Q: What is the target?

A: A PAAR domain-containing protein from Pseudomonadota, possibly just one domain of it.

Q: Here is the target sequence: MPRRAYIMQFDKTTSGGLVLDGDPDMQALGRSFSYLYARVSCPACNTEGFIAPDGERPDDRMLDKQPALDGDICCCKCEPKPRVLASQDDMVVWTSTYASPLAFL

And the starting minibinder, our first baseline: KKKLESPFIKFFNNFAMLKFKIPKKKEKKAEKKLEKLLKKLGIEAVIETQPNPDGDTVTIIVFFKRSKKYSFFSISYKIYKIIKKILKL

Computed backbone of the complex, before any changes:
Amino acid sequence: MPRRAYIMQFDKTTSGGLVLDGDPDMQALGRSFSYLYARVSCPACNTEGFIAPDGERPDDRMLDKQPALDGDICCCKCEPKPRVLASQDDMVVWTSTYASPLAFL
Amino acid sequence: KKKLESPFIKFFNNFAMLKFKIPKKKEKKAEKKLEKLLKKLGIEAVIETQPNPDGDTVTIIVFFKRSKKYSFFSISYKIYKIIKKILKL
């Protein structure tokens, strides 16, 4: 997944959970940006998880925190682990070298 | 159908993008401030503007490469803050 959007507070997971933490000093569109190891609710397994990094990402910094990205792992007790889903596509990153169009098949 | 050697494909290595919607009347002011900021920070970027169907707004899209000094997030956030101030005028 070469294109990844920044995660915001209250973004959802694939299991119906919500990102609980955001940095109040880093806000856009009336919402706070979230970060790695932020807490995430998970109603599917009824545990509170946290955001863990997954996949290739740029070396990136949001003050003293690392931004969370679309598709990051929700570390709760579910198996397979749910994924955090970005709600916005206005601020994004990607680091993949261009691959042949066949790589998308 | 699509060409394999699009100019954007050759330059899509370790980059970020920020887009935002603004009134057409503020387009030139926004572009000038963005160009000044990006030059001041030494950021290699491309600015594209697309008119929106409403006829009253445009979408500005900024593609920029990795910087040795500034993180992707910090650059995007600096751009957002400038645009936010322009929109509140």
């Amino acid at each position: 997944m070469p294109r990844r959007a920044y995660i915001m507070q209250f973004d959802k997971t694939t299991s119906g959970g919500l990102v609980l933490d955001g940095d109040p000093d880093m806000q856009a569109l009336g919402r706070s940006f979230s970060y790695l190891y932020a807490r995430v609710s998970c109603p599917a397994c009824n545990t509170e998880g946290f955001i863990a990094p997954d996949g290739e990402r740029p070396d990136d910094r949001m003050l003293d925190k690392q931004p969370a990205l679309d598709g990051d792992i929700c570390c709760c007790k579910c198996e397979p682990k749910p994924r955090v889903l970005a709600s916005q596509d206005d601020m994004v990153v990607w680091t993949s070298t261009y691959a042949s169009p066949l790589a998308f098949l | 159908k699509k060409k394999l050697e699009s100019p954007f494909i050759k330059f899509f290595n370790n980059f970020a993008m920020l887009k935002f919607k603004i009134p057409k009347k503020k387009e030139k002011k926004a572009e000038k401030k963005l160009e000044k900021l990006l030059k001041k920070l030494g950021i290699e970027a491309v600015i594209e503007t697309q008119p929106n169907p409403d006829g009253d707004t445009v979408t500005i899209i900024v593609f920029f490469k990795r910087s040795k000094k500034y993180s992707f997030f910090s650059i995007s956030y600096k751009i957002y803050k400038i645009i936010k101030k322009i929109l509140k005028l």

Where do they meet?

A: The binder's first strand pairs with the target's D90 to W94 stretch, while its second helix lies against target loops around M26, F33 and D60. All structures and binding outcomes here are computed predictions, not measurements. Replacements always name binder residues, and the baseline changes only when a variant is predicted to beat it.

Q: Binder F73 sits among target Y6, M26, F33, M62 and P67, and Y80 rests on A28. How would F73Y+Y80W change the interaction?

A: It likely wouldn't change its predicted strength, so the baseline stays. The pose differs, though: Y73 keeps most of its neighbors, while W80 lies against target D25. Aromatic alternatives seem tolerable here.

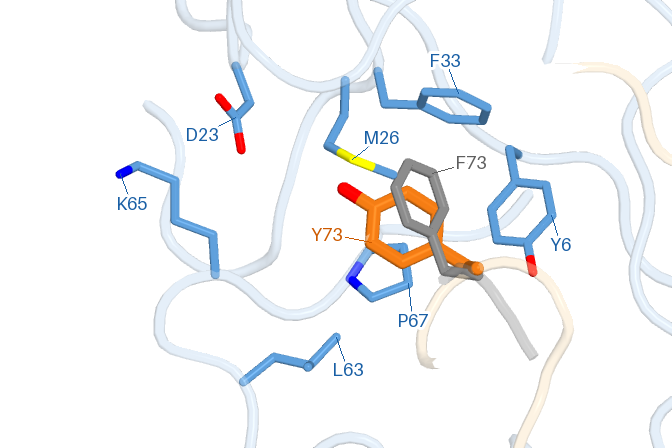
F73Y near target Y6, M26, F33 and P67, with the old side chain gray, the new one orange and target residues blue. Dashes in these pictures mark polar contacts in a single prediction; the text counts only contacts that most of the models share.

Q: F73 also hydrogen-bonds through its backbone to target Y6 and D60, and Y80 bonds to L29's backbone. Gain, loss or no change from F73E+Y80L?

A: A large predicted loss, with no reliable pose. A charge among those greasy residues is probably costly, though Y80L may contribute.

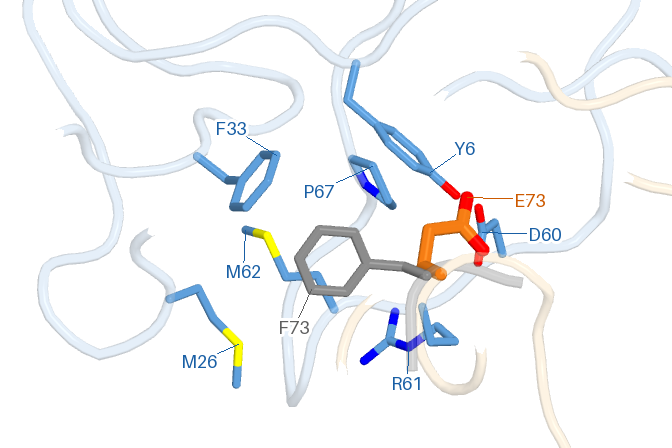
F73E laid onto the earlier pose, near target Y6, M26, F33 and M62.

Q: Binder S71 touches target D60 and bonds to R61's backbone, while S76 grazes M91. Is S71V+S76T a weaker or stronger partner?

A: Much weaker, the prediction suggests, and its placement is uncertain. Valine lacks serine's hydroxyl, and both replacements add a branch where room may be scarce.

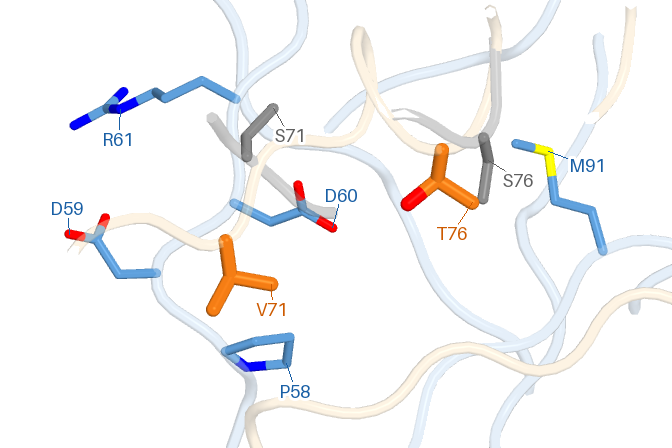
S71V+S76T near target D60, R61 and M91.

Q: Binder L4 has no lasting contact. Y77 lies against target M26, Q27 and F33, bonding to the D25 and Q27 backbones. How would L4F+Y77H change things?

A: It would weaken predicted binding. F4 stays unengaged, and H77 keeps M26 and the Q27 bond but loses D25 and F33. Histidine probably lacks tyrosine's reach.

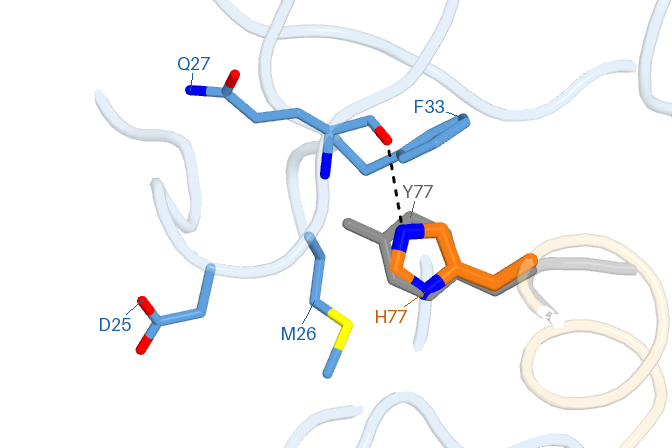
Y77H near target D25, M26, Q27 and F33.

Q: Binder N14, in a loop, brushes target W94 and T95. M17 pairs with and leans on V92. Gain, loss or no change from N14E+M17Q?

A: A predicted gain, and this becomes the baseline. The pose shifts, E14 meets target P58, and Q17 adds a hydrogen bond to W94 while staying paired. A polar tip may suit this strand position, but the credit can't be divided.

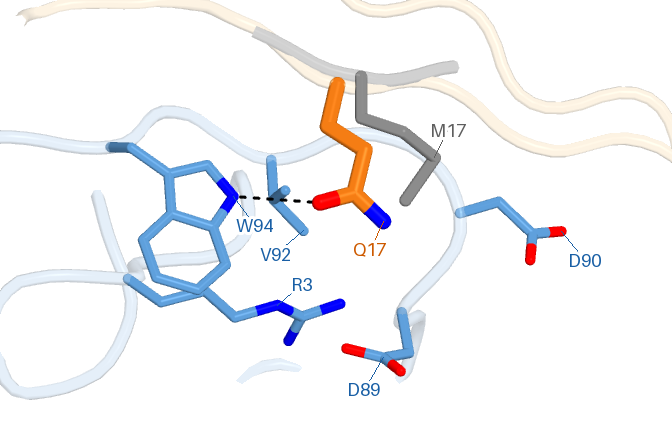
M17Q near target R3, V92 and W94.

Q: On that strand, F15 pairs with and packs against target W94, and L18 touches M91. Is F15V+L18W weaker or stronger?

A: Weaker, it appears from the prediction. V15 holds W94 and W18 adds D90, but binder F73 and Y80 lose their bonds to target Y6 and L29. The bulky tryptophan may nudge the helix.

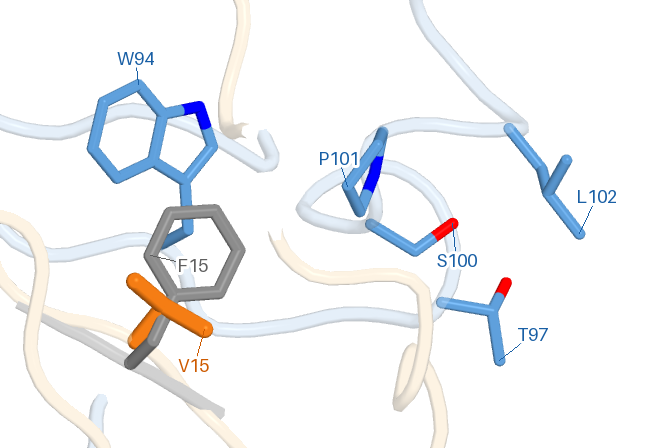
F15V near target W94, S100 and L102.

Q: Binder Q17 bonds to target V92 and W94, and F73 fills the pocket by M26 and F33. How would Q17E+F73Q change the interaction?

A: It would greatly weaken it, by prediction. E17 gains a salt bridge to target R3, but Q73 loses the D60 bond, and binder S71 and K19 lose their bonds to R61's backbone and D90's side chain. A polar amide in that hydrophobic pocket is the likelier culprit.

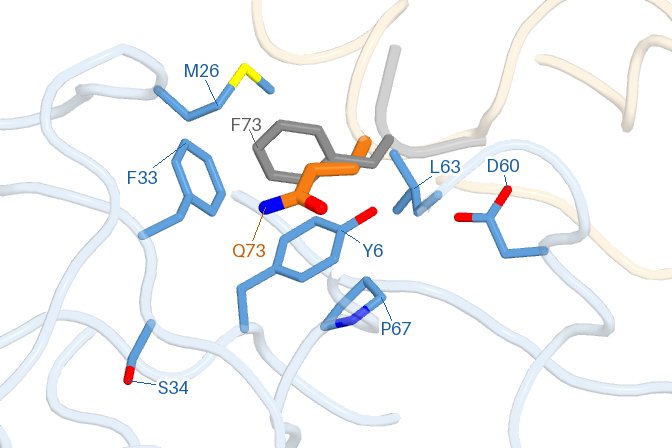
F73Q near target Y6, M26, F33 and D60.

Q: Binder F72 lies against target P58 and V93, its backbone bonded to D60. Y80 contacts A28 and L29. Gain, loss or no change from F72M+Y80V?

A: A large predicted loss, without a trustworthy pose. The helix gives up two rings that probably help seat it, and either could be responsible.

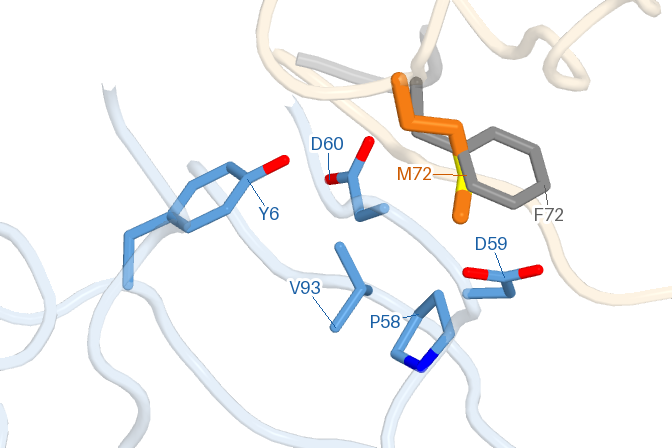
F72M near target P58, D60 and V93.

Q: Binder S71 bonds to target R61's backbone, and S76 just reaches M91. Is S71K+S76T weaker or stronger?

A: Far weaker, as modelled. The pose shifts and T76 presses on M91, while K71 touches R61 without the bond. Binder F73 and Y77 also lose bonds to Y6 and D25. Both variants here remove S71 and add T76, so either might unsettle the helix.

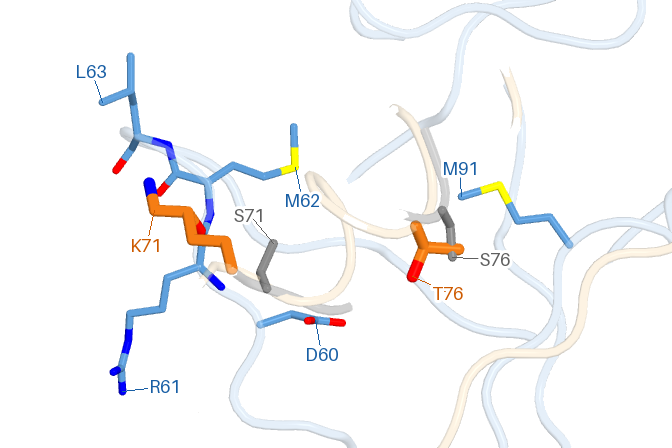
S71K+S76T near target D60, R61 and M91.

Q: Binder F15 and Q17 pair with target W94 and V92. How would F15E+Q17P change the interaction?

A: It would sharply weaken predicted binding, leaving no dependable pose. Proline has no backbone NH to donate and probably disrupts the pairing, which obscures any effect of E15.

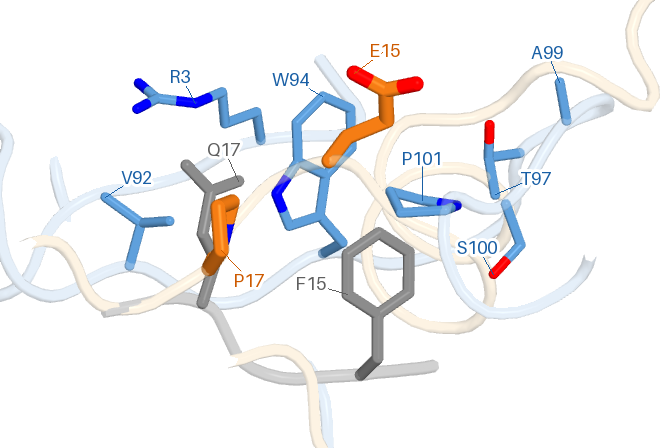
F15E+Q17P laid onto the earlier pose, near target R3, V92 and W94.

Q: Both of those binder residues also meet target W94 with their side chains. Gain, loss or no change from F15Q+Q17E?

A: A predicted gain, making this the baseline. Pairing survives, Q15 adds a bond to target S100 and contact with L102, and E17 forms a salt bridge with R3. Binder V46 and E48 now meet P101. Q17E also appeared beside F73Q, which points further to F73Q as the cause of that earlier loss.

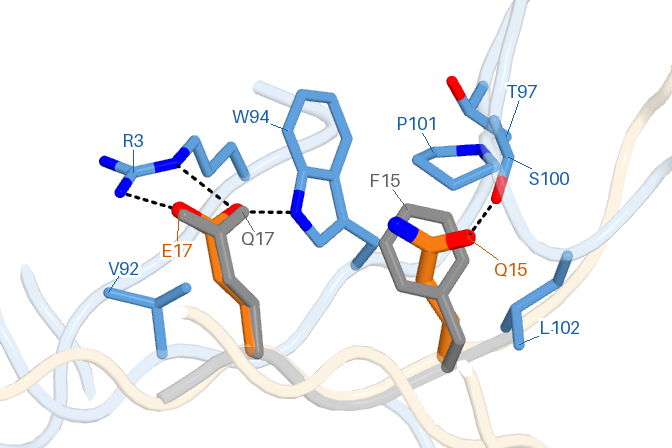
F15Q+Q17E near target R3, W94, S100 and L102.

Q: Binder E17 bonds to target R3, V92 and W94, and S74 skims R61. Is E17Q+S74Q weaker or stronger?

A: Weaker, the prediction indicates. Q17 keeps V92 but loses the R3 bridge and W94 bond, while Q74 only grazes R61 and M62. The missing charge probably matters.

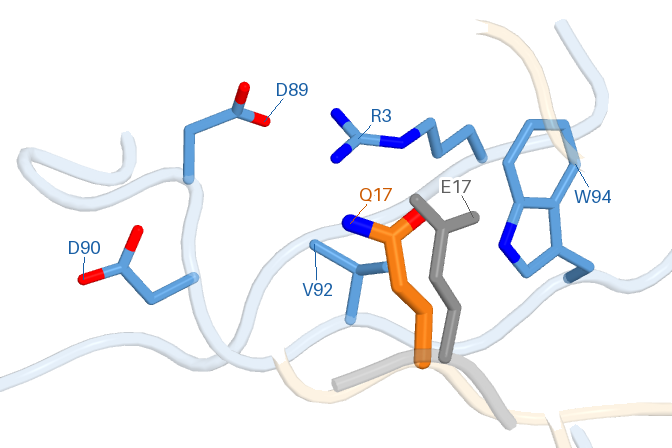
E17Q near target R3, V92 and W94.

Q: Binder A45, on the second strand, brushes target L102 and L105. R66, in a loop, bonds to D59's backbone. How would A45E+R66Q change things?

A: It would weaken the modelled interaction. E45 makes no stable contact, Q66 hardly reaches D59, and binder V46 and E48 slip off L105 and P101. Arginine may suit the acidic loop, and glutamate may be unwelcome beside leucines.

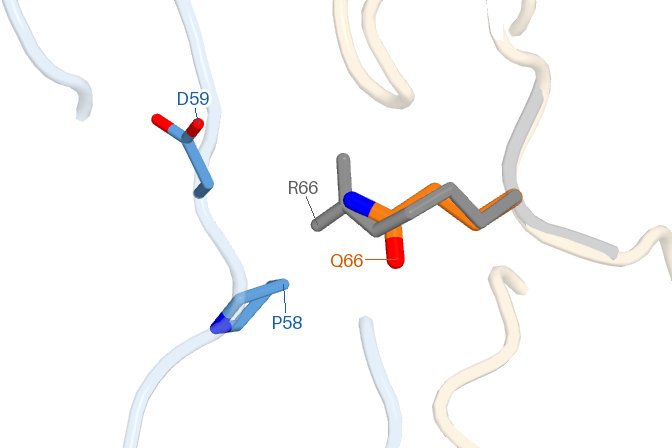
R66Q near target P58 and D59.

Q: Binder E17 bridges to target R3, and F72 rests on P58 and V93. Gain, loss or no change from E17Q+F72Y?

A: A large predicted loss. Y72 keeps its neighbors, but the R3 bridge and W94 bond vanish again, and binder Q15 and V46 lose contacts around target L102. Both E17Q variants suggest the acid helps, though neither isolates it.

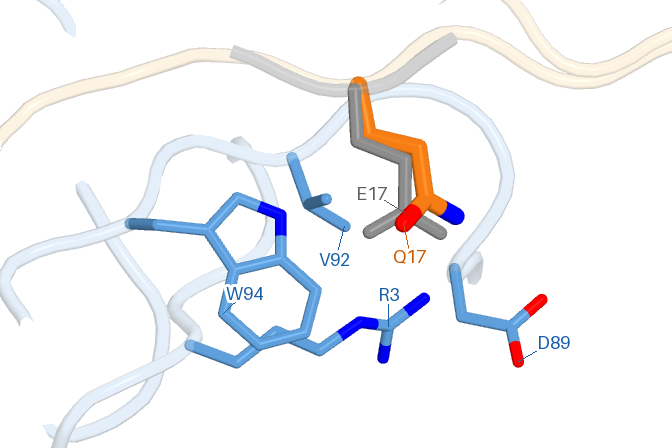
E17Q near target R3, V92 and W94.

Q: Binder K21 has no regular partner, while F72 touches target P58, D60 and V93. Is K21V+F72Y weaker or stronger?

A: Weaker in the prediction. V21 stays unengaged and Y72 keeps the same contacts, yet binder Q15 loses target S100 and L102. The local contacts don't explain this, although both F72Y variants fare worse.

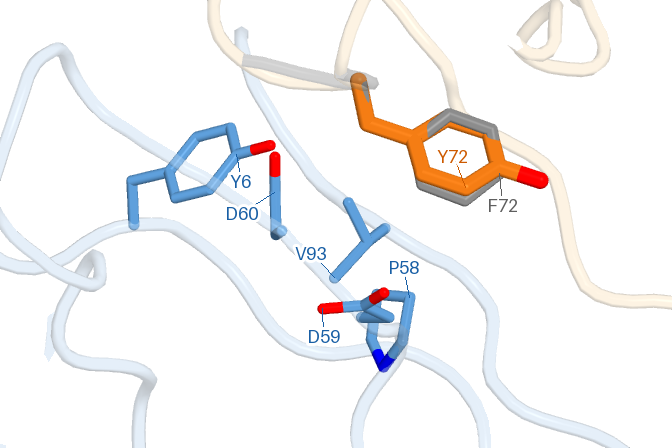
F72Y near target P58, D60 and V93.

Q: Binder L18 touches target M91, and Y77 spans D25 to Q27 and F33. How would L18H+Y77R change the interaction?

A: It would weaken predicted binding. H18 still meets M91, but R77 keeps only M26, and contacts with P101 and L102 drop away. Arginine probably can't reproduce tyrosine's flat ring and well-placed hydroxyl.

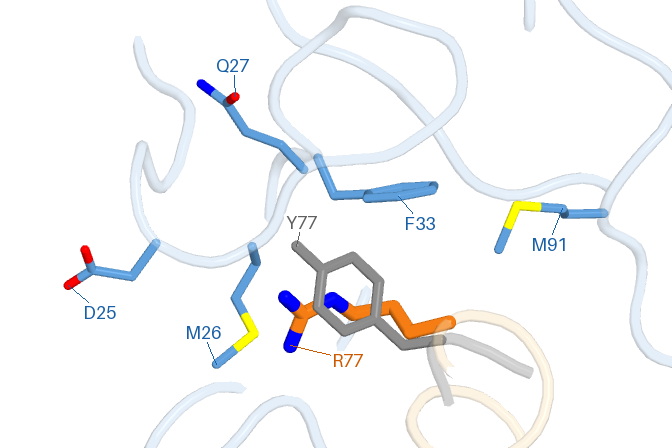
Y77R near target D25, M26, Q27 and F33.

Q: Which design comes out best?

A: The one carrying N14E+F15Q+M17E relative to the start, whose interface is confidently predicted: KKKLESPFIKFFNEQAELKFKIPKKKEKKAEKKLEKLLKKLGIEAVIETQPNPDGDTVTIIVFFKRSKKYSFFSISYKIYKIIKKILKL

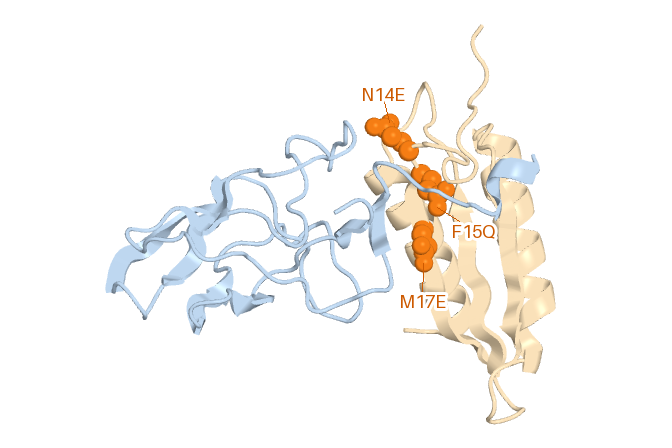
The whole final complex, with the target pale blue, the binder pale orange and side chains that differ from the start as orange spheres.

Q: What does this target want from a binder?

A: The predictions favor a strand paired through binder positions 15, 17 and 19 with target W94, V92 and D90. The best design uses glutamine at 15 to reach S100, an acid at 17 facing R3, and leucine at 18 against M91. Binder E14 meets target P58, and V46, E48 and F63 lie against the short helix at P101.

They also favor an aromatic helix face: phenylalanine at 72, a ring at 73 for the pocket by target M26 and F33, tyrosine at 77 and a large aromatic at 80. Binder S71 and R66 supply hydrogen bonds to the target's R61 and D59 backbones.

They disfavor proline in the paired strand, glutamate or glutamine at 73, aliphatic residues at 80, tyrosine at 72, and enlarging the serines at 71 and 76 together. Since every variant combines replacements, each single-position preference remains an inference.